Client: The target is a VapC toxin family PIN domain ribonuclease from Candidatus Aerophobetes: MIFIDANIVMYAVGRPHRYKEACARIIVDISEGKIPTVTDCEILQEILYRYWYIRELEKGLQVFEDFQNLVPKIFPIGREDLIESAQILRENFPVSPRDALHVAVMRNNGVNSILSTDTHFDLIPRIQRKDPLTMSDESV

The starting antibody Fv is: VH: EVQLVESGGGLVQPGGSLRLSCAASGFNIKLAETHWVRQAPGKGLEWVGAINVIKGTINYADSVKGRFTISADTSKNTAYLQMNSLRAEDTAVYYCARGFGFGDLIFILYWGQGTLVTVSS VL: DIQMTQSPSSLSASVGDRVTITCRASQVINSYLAWYQQKPGKAPKLLIYAASILKSGVPSRFSGSGSGTDFTLTISSLQPEDFATYYCQQYYSSLYTFGQGTKVEIK

Folding the sequences together gives this model.
């Protein structure tokens, strides 16, 4: 089980970028059941916020709907996740409260890998970040 | 495993009607775009139309608009192509296909095996 | 109404040859182009989407390039299983259209 970060989704359907092709392949592979993925409800809110912020809300609503239909398991956010995220922040890792919440959800649900372009996840103990550029379905 | 199985092909006279079925397994047609593509004997591929159940959209090629109707029964996970006023030029193998639908990633991903429709006297 | 024109309509090649197939759109379609392979008696199979993105499981000898109106499918070293008909298809419009196909035959 791999936790999928919002940046994977946004690069897959975004403007040309060195991550676009790799992220698009990942989205297609997830739809084919080749990559068993999970995410959390805060990722959905993040997608809506980021598209609203860049004044592309209609695209954001479409991506939000498409992403919900893609990922088979989306963890809710509860008080226990917030309590754990506060503990992660107290440990002084250089992560945002949002990223600490994703880590907390991962820990509380036994998920140890995250698919993300954000290298800050490399700094968190017991979390293995998968870079989309090195992610391979058969050749490496 | 994703599978699409077309059925209902056969011989029909010009002006007749025929209904094709596309039974889907391994995915939910409610969450996908379903396409119909045909191929006349010895010819290339021709897109016929598509249905997206969640978005509530149905599109048709100009060559079939007004004669063909695409529908879906999500409880049976099955799409349909109702073909009316059939002409000899409608003779083809008819494929149903699963479209991917994620942002601008909206290409055809999986194809069925096809069913032959022959329109002749 | 976006028309897709493939070239050539057929070609003969030997195993190991580099094969190039072109596709031209009648209007700008950005990179909303897919390539399909079809063997006789079989359904088409997706190879490439977004003009250049190789579908998972497709051999790396296949590549796609281009944007706007002009697109290319390349097979860097033709293999026996690559003898088939190849189609381009635009998905820029909700009214999808295919090229007429390019048949790749053994020399």
């Amino acid at each position: 089980m791999i936790f999928i970060d919002a940046n994977i989704v946004m690069y897959a359907v975004g403007r040309p970028h060195r991550y676009k092709e790799a992220c698009a392949r990942i989205i297609v592979d997830i739809s084919e059941g080749k990559i068993p993925t999970v995410t959390d409800c805060e990722i959905l809110q993040e997608i809506l916020y980021r598209y609203w912020y860049i004044r592309e809300l209609e695209k954001g609503l479409q991506v939000f709907e498409d992403f919900q239909n893609l990922v088979p398991k989306i963890f809710p956010i509860g008080r226990e996740d917030l309590i754990e995220s506060a503990q992660i922040l107290r440990e002084n890792f250089p992560v945002s409260p949002r990223d600490a919440l994703h880590v907390a959800v991962m820990r509380n649900n036994g998920v140890n890998s995250i698919l993300s372009t954000d290298t800050h996840f490399d700094l968190i103990p017991r979390i293995q970040r998968k870079d989309p550029l090195t992610m391979s379905d058969e050749s490496v | 495993e994703v599978q699409l199985v077309e059925s209902g092909g056969g011989l029909v006279q010009p002006g007749g009607s025929l209904r094709l079925s596309c039974a889907a397994s391994g995915f939910n047609i409610k969450l996908a775009e379903t396409h119909w593509v045909r191929q006349a004997p010895g010819k290339g591929l021709e897109w016929v139309g598509a249905i997206n159940v969640i978005k509530g959209t149905i599109n048709y090629a100009d060559s079939v608009k007004g004669r063909f109707t695409i529908s879906a029964d999500t409880s049976k996970n099955t799409a349909y192509l109702q073909m009316n006023s059939l002409r000899a030029e409608d003779t083809a193998v008819y494929y149903c296909a699963r479209g991917f639908g994620f942002g601008d990633l909206i290409f055809i991903l999986y194809w069925g095996q096809g069913t032959l429709v022959t329109v002749s006297s | 109404d976006i028309q897709m024109t493939q070239s050539p309509s057929s070609l003969s090649a030997s195993v190991g040859d580099r094969v190039t197939i072109t596709c031209r759109a009648s209007q700008v379609i950005n990179s909303y182009l897919a390539w399909y392979q079809q063997k006789p008696g079989k359904a088409p199979k997706l190879l490439i989407y977004a003009a250049s993105i190789l579908k998972s499981g497709v051999p790396s000898r296949f590549s796609g390039s281009g944007s706007g109106t002009d697109f290319t499918l390349t097979i860097s070293s033709l293999q026996p299983e690559d003898f088939a008909t190849y189609y381009c298809q635009q998905y820029y419009s909700s009214l999808y259209t295919f090229g007429q196909g390019t048949k790749v035959e053994i020399k």

Where does it sit?

Consultant: On a mostly helical surface, with hydrophobic V13, I27, V28, F67 and L70 alongside acidic E32 and D66. CDR-H3 of VH and the CDR-L2 region of VL make most of the contacts. All structures and binding changes here come from computation, not experiment. Numbering is sequential along each chain; binder residues carry VH or VL, and unlabelled ones are the target's. Each trial is compared with the parent, the best design so far.

Client: What do VH I54L and VL S52A do?

Consultant: Predicted affinity is about unchanged, so the parent stays. VH position 54 only brushes N69 with either side chain. VL S52A gives up a hydrogen bond to E21, which suggests that bond matters little.

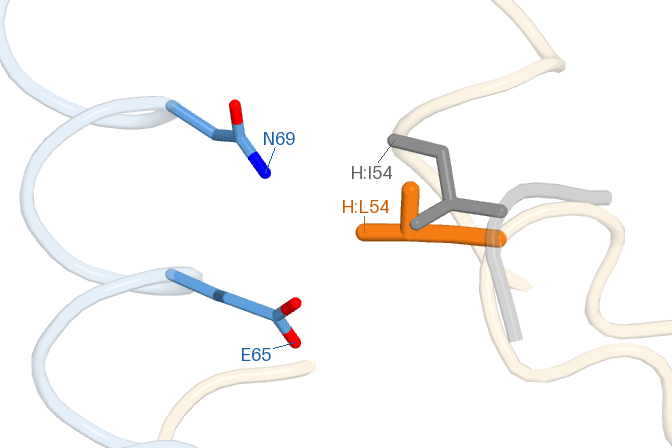
VH I54L near E65 and N69, with the old side chain gray, the new one orange and target residues blue. In every panel, a dashed line is a polar contact in that particular model; the text follows the consensus of the predictions, so the two can differ.

Client: And VH F100I with VH G103Q?

Consultant: The pair is predicted to strengthen binding and becomes the parent. VH I100 keeps V28 and S31, while VH L105 takes up the I27 contact. Glycine at VH 103 offers only a backbone hydrogen bond to D66. Glutamine keeps it, lies against V13, Q62 and V63, and hydrogen-bonds to D66 and the Q62 backbone. Elsewhere, VH K55 gains a salt bridge with D66 and VH R98 a bond to the S31 backbone. Glutamine looks useful, but the substitutions share the credit.

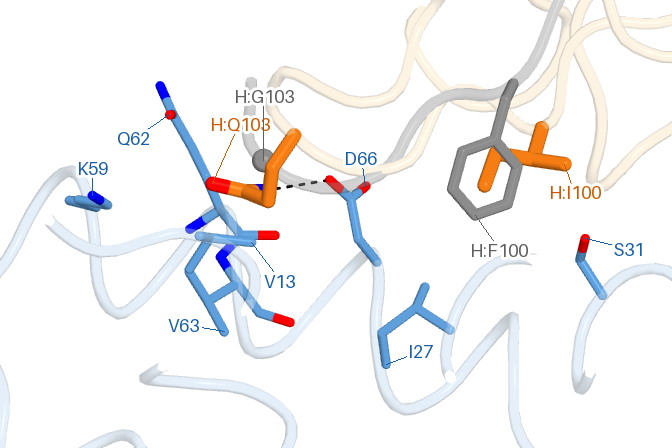
VH G103Q and VH F100I among V13, I27, S31, Q62, V63 and D66.

Client: What about VH Q103L with VH D104I?

Consultant: They score far below the parent, and the complex cannot be modelled reliably. Leucine lacks glutamine's hydrogen-bonding amide, and VH D104 has no consistent target contact to lose, but the blame cannot be divided.

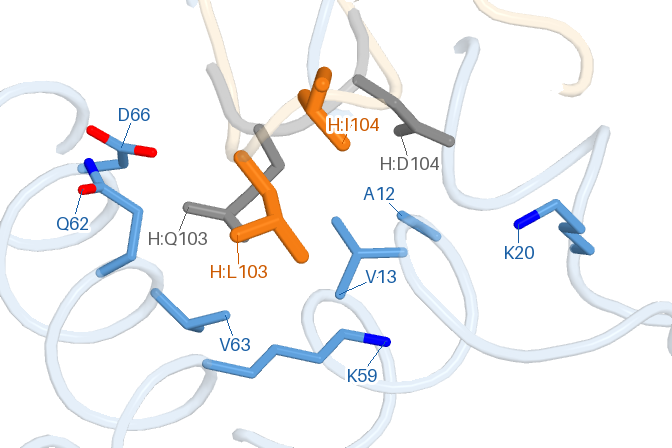
VH Q103L and VH D104I near V13, K20, Q62 and D66.

Client: How does VH F107H fare?

Consultant: Predicted affinity decreases sharply. Phenylalanine rests against V28, whereas the more polar histidine finds no lasting contact. VH L109 also loses E32, and VL S56 its hydrogen bond to D29, so the hydrophobic ring may support the surrounding interface.

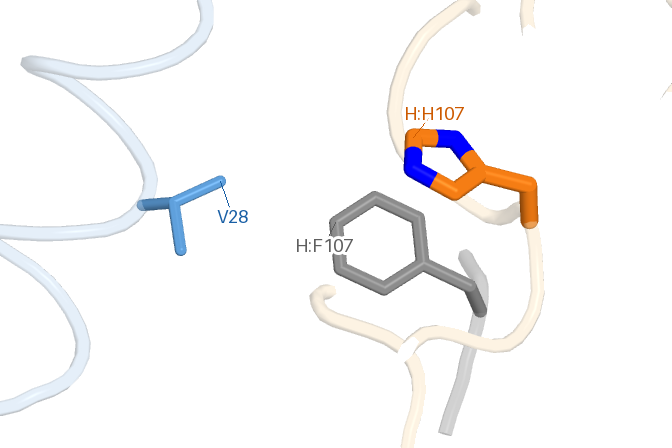
VH F107H beside V28.

Client: Suppose we take VH D104A and VH L109V?

Consultant: That is predicted to weaken binding. VH A104 gains V13 and a backbone hydrogen bond to D66, but VH Q103 loses V13 and Q62. Valine at VH 109 also loses leucine's contacts with V28 and E32, perhaps for lack of reach.

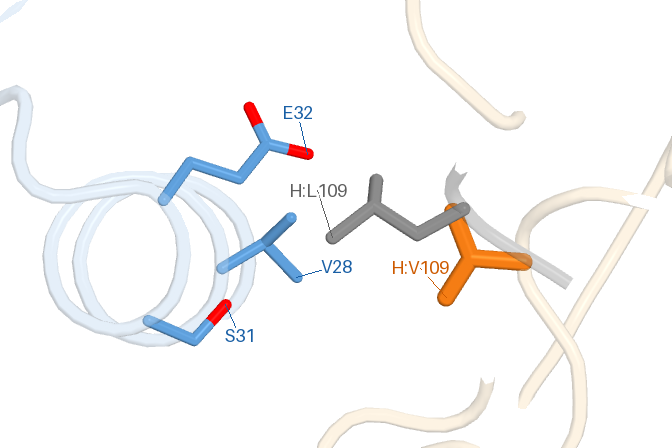
VH L109V near V28, S31 and E32.

Client: What happens with VH F102L and VL K55Q?

Consultant: They are predicted to impair binding severely, and no dependable structure emerges. In the parent, VH F102 nestles among V13, I27, D66, F67 and L70, and VL K55 forms a salt bridge with E32. A smaller side chain in that pocket or the missing charge could each be costly.

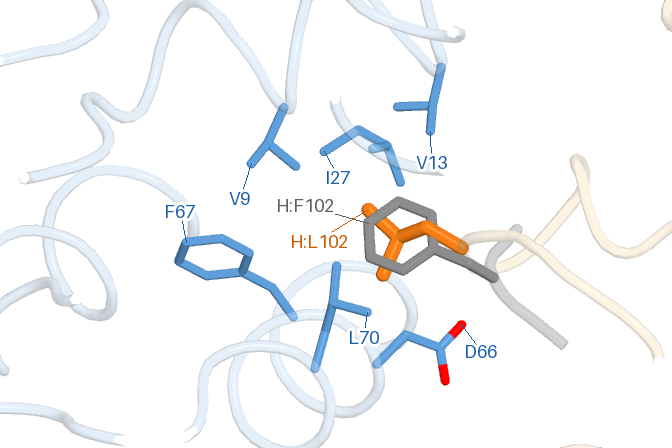
VH F102L among V9, V13, I27, D66, F67 and L70.

Client: And VH Q103L by itself?

Consultant: It scores below the parent. Leucine still meets V13, Q62 and V63 and keeps the backbone bond to D66, but the side-chain hydrogen bonds vanish, so they probably account for glutamine's advantage. The drop is smaller than with VH D104I alongside, implying that isoleucine adds harm of its own there.

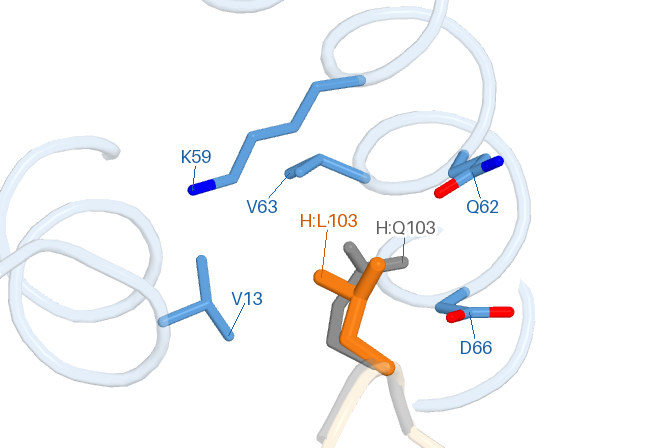
VH Q103L near V13, Q62, V63 and D66.

Client: What of VH Q103W with VH F107I?

Consultant: Predicted affinity decreases. Tryptophan extends to K59 but lacks glutamine's side-chain bonds to Q62 and D66. VH I107 still touches V28, while VL S56 loses D29. Added bulk apparently does not replace the polar contacts, though either substitution may contribute.

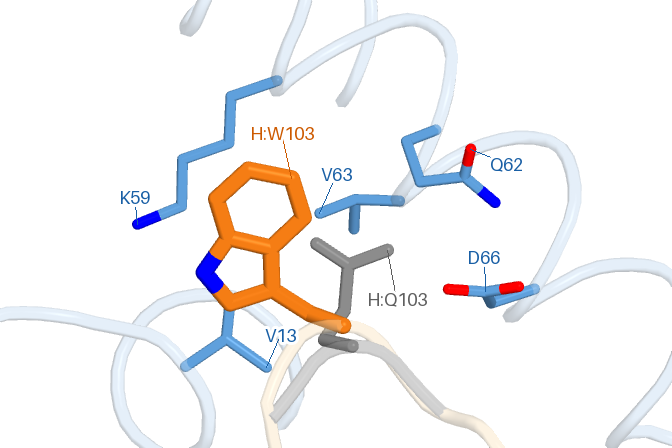
VH Q103W near V13, K59, Q62, V63 and D66.

Client: How about VH F107E and VH L109I?

Consultant: This variant scores far below the parent. Glutamate loses V28, and its charge plausibly suits neither that hydrophobic residue nor nearby D29 and E32. Isoleucine, branched closer to the backbone than leucine, only grazes V28, S31 and E32. Farther off, VH D104 gains V13, while VH Q103 loses V13 and its Q62 bond, and VH L31 leaves N69.

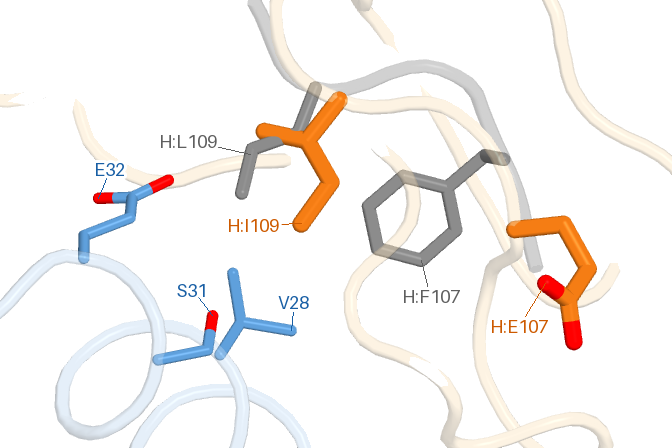
VH L109I and VH F107E near V28, S31 and E32.

Client: What do VH F102E and VH Q103N give?

Consultant: A steep decrease in predicted affinity, with no trustworthy placement on the target. Glutamate would put a negative charge in a largely hydrophobic pocket beside D66, and asparagine may be too short for glutamine's bonds. Both explanations rest on the parent's structure.

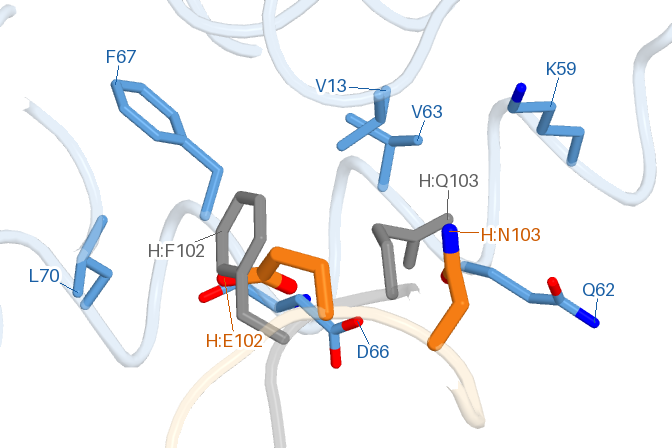
VH F102E and VH Q103N near V13, Q62, D66, F67 and L70, with the variant overlaid on the parent's pose.

Client: And VH F102W with VH Q103H?

Consultant: These are predicted to weaken binding greatly. Tryptophan occupies the pocket, gaining V9 but losing L70. Histidine hydrogen-bonds to D66, yet the backbone bond to D66 and the bond to Q62 are gone. VH D104 gains a salt bridge with K20, and VL S56 loses D29. Many contacts survive, so exact fit may matter more than coverage.

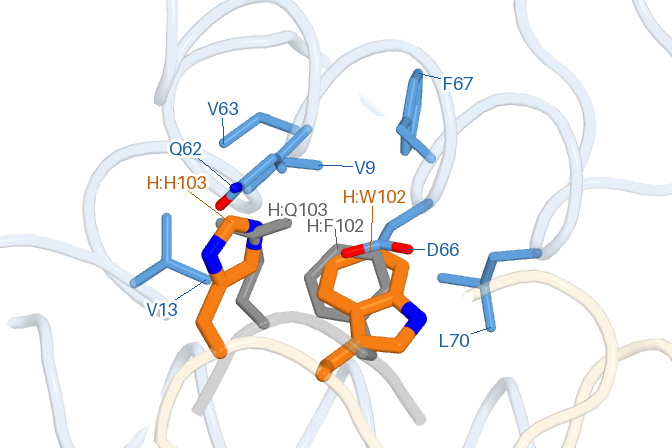
VH F102W and VH Q103H among V9, V13, Q62, D66, F67 and L70.

Client: What about VH R98Y with VH Y110V?

Consultant: Predicted affinity increases, and both carry forward. VH Y98 keeps arginine's hydrogen bond to the S31 backbone. VH V110 still touches E32 but loses tyrosine's hydrogen bond to it, and the VH K55 salt bridge with D66 also goes. However, framework residue VH V2 now lies against E32 and forms a backbone-to-backbone hydrogen bond with it. The smaller side chain at VH 110 may make room for that approach.

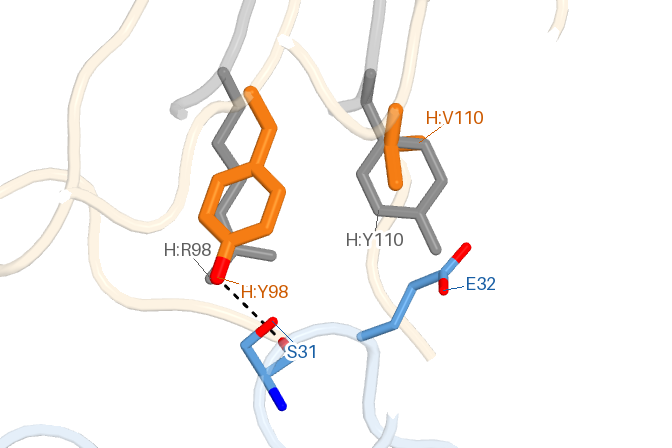
VH Y110V and VH R98Y beside S31 and E32.

Client: How does VH G101S compare?

Consultant: It is predicted to improve binding and joins the parent. The contacts do not explain why, since glycine and serine both just skim D66. Serine allows fewer backbone conformations and might steady the loop.

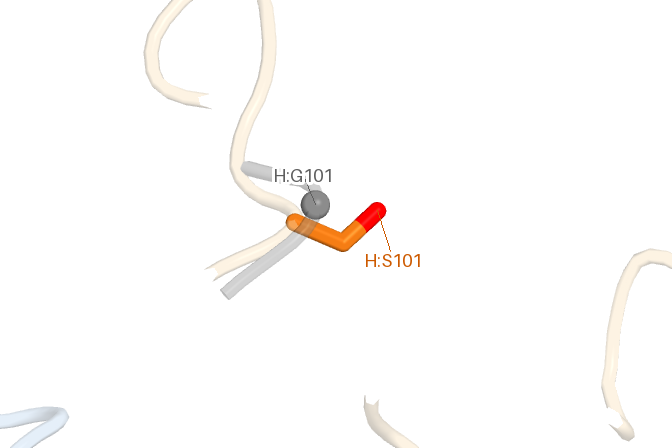
VH G101S, with no target residue close enough to be drawn.

Client: What comes of VH Y98R and VL K55R?

Consultant: They score level with the parent, which stays. VH R98 keeps the S31 backbone bond, and VL R55 keeps both the salt bridge with E32 and the like charge near K34. Small shifts seem to cancel: VH V2 and VH V110 lose packing against E32 and VL Y49 its R25 bond, while VH F107 gains V28, VL I53 gains R25, and VL S56 bonds to K34.

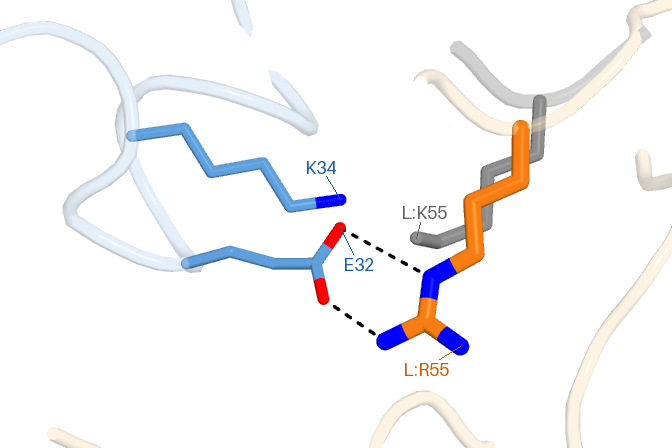
VL K55R near E32 and K34.

Client: And VH I100T with VH F107V?

Consultant: Binding is predicted to weaken markedly. The smaller, polar threonine loses V28 and hardly reaches S31. VH F107 only brushes V28 in this parent, and valine loses even that. VL Y49 also drops its R25 bond, although VH K55 regains D66 and VL I53 gains R25. Poorer hydrophobic cover of V28 is a likely cause.

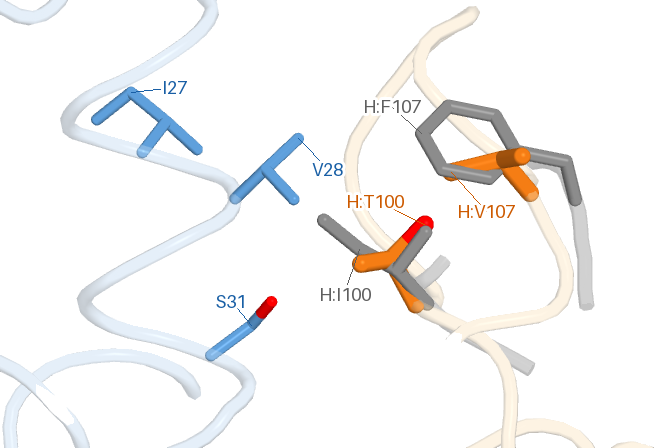
VH I100T and VH F107V near I27, V28 and S31.

Client: What does VL Y49I do?

Consultant: It is predicted to impair binding heavily. This framework tyrosine hydrogen-bonds to the R25 backbone and lies against V28. Isoleucine cannot make that bond and scarcely reaches V28, and closer contact from VH F107 does not compensate. The bond also disappears in the level-scoring variant with VL K55R, so the ring's packing probably matters too.

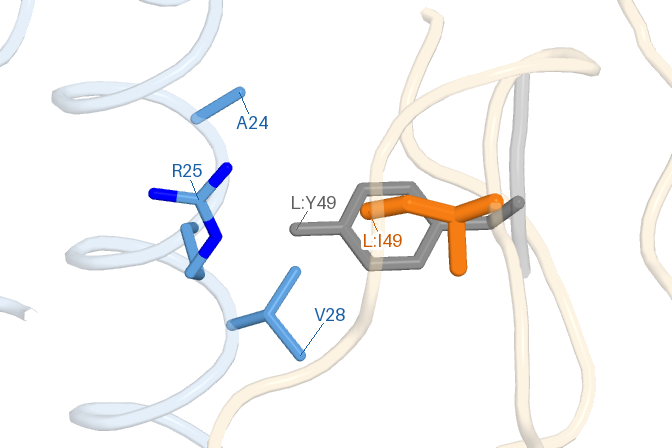
VL Y49I near A24, R25 and V28.

Client: What about VH V110P with VL Y49G?

Consultant: The pair scores far below the parent, and its binding mode is too uncertain to describe. Glycine removes the tyrosine side chain that serves R25 and V28, while proline may distort the backbone beside E32. Their effects cannot be separated.

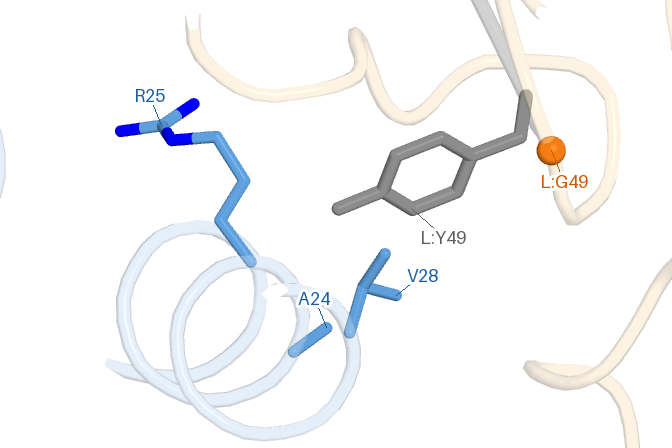
VL Y49G near A24, R25 and V28.

Client: Which design is best overall?

Consultant: The one carrying VH R98Y, VH F100I, VH G101S, VH G103Q and VH Y110V. It scores far above the start, with a confidently modelled interface: VH: EVQLVESGGGLVQPGGSLRLSCAASGFNIKLAETHWVRQAPGKGLEWVGAINVIKGTINYADSVKGRFTISADTSKNTAYLQMNSLRAEDTAVYYCAYGISFQDLIFILVWGQGTLVTVSS VL: DIQMTQSPSSLSASVGDRVTITCRASQVINSYLAWYQQKPGKAPKLLIYAASILKSGVPSRFSGSGSGTDFTLTISSLQPEDFATYYCQQYYSSLYTFGQGTKVEIK

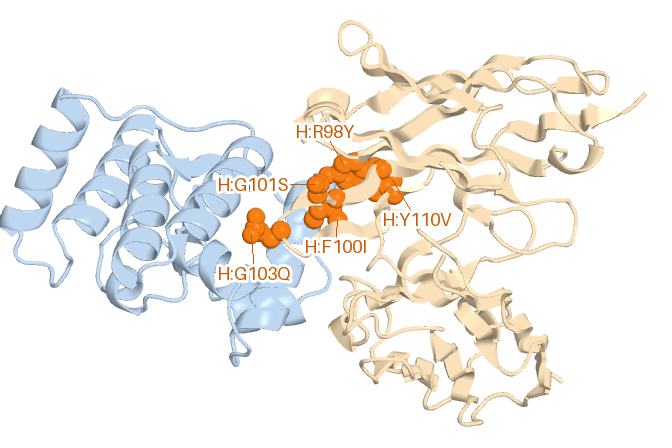
The final complex, with the target pale blue, the binder pale orange and side chains that differ from the start as orange spheres.

Client: So what does this target want from a binder?

Consultant: The predictions favor a close hydrophobic fit bordered by well-placed polar groups. Phenylalanine at VH 102 fills the pocket of V9, V13, I27, F67 and L70, although its replacements all come with other substitutions. Glutamine at VH 103 supplies both reach and hydrogen bonds to Q62 and D66, and serine is preferred to glycine at VH 101.

Around V28, they favor substantial hydrophobic side chains: VH I100, VH F107, VH L109 and VL Y49, whose hydroxyl can also reach the R25 backbone. At S31 and E32, they favor tyrosine or arginine at VH 98, a compact valine at VH 110 with VH V2 close by, and a positive charge at VL 55.

The changes to avoid, on these predictions, are charge or altered size at VH 102, loss of glutamine at VH 103, polar or smaller residues around V28, and removal of the tyrosine at VL 49.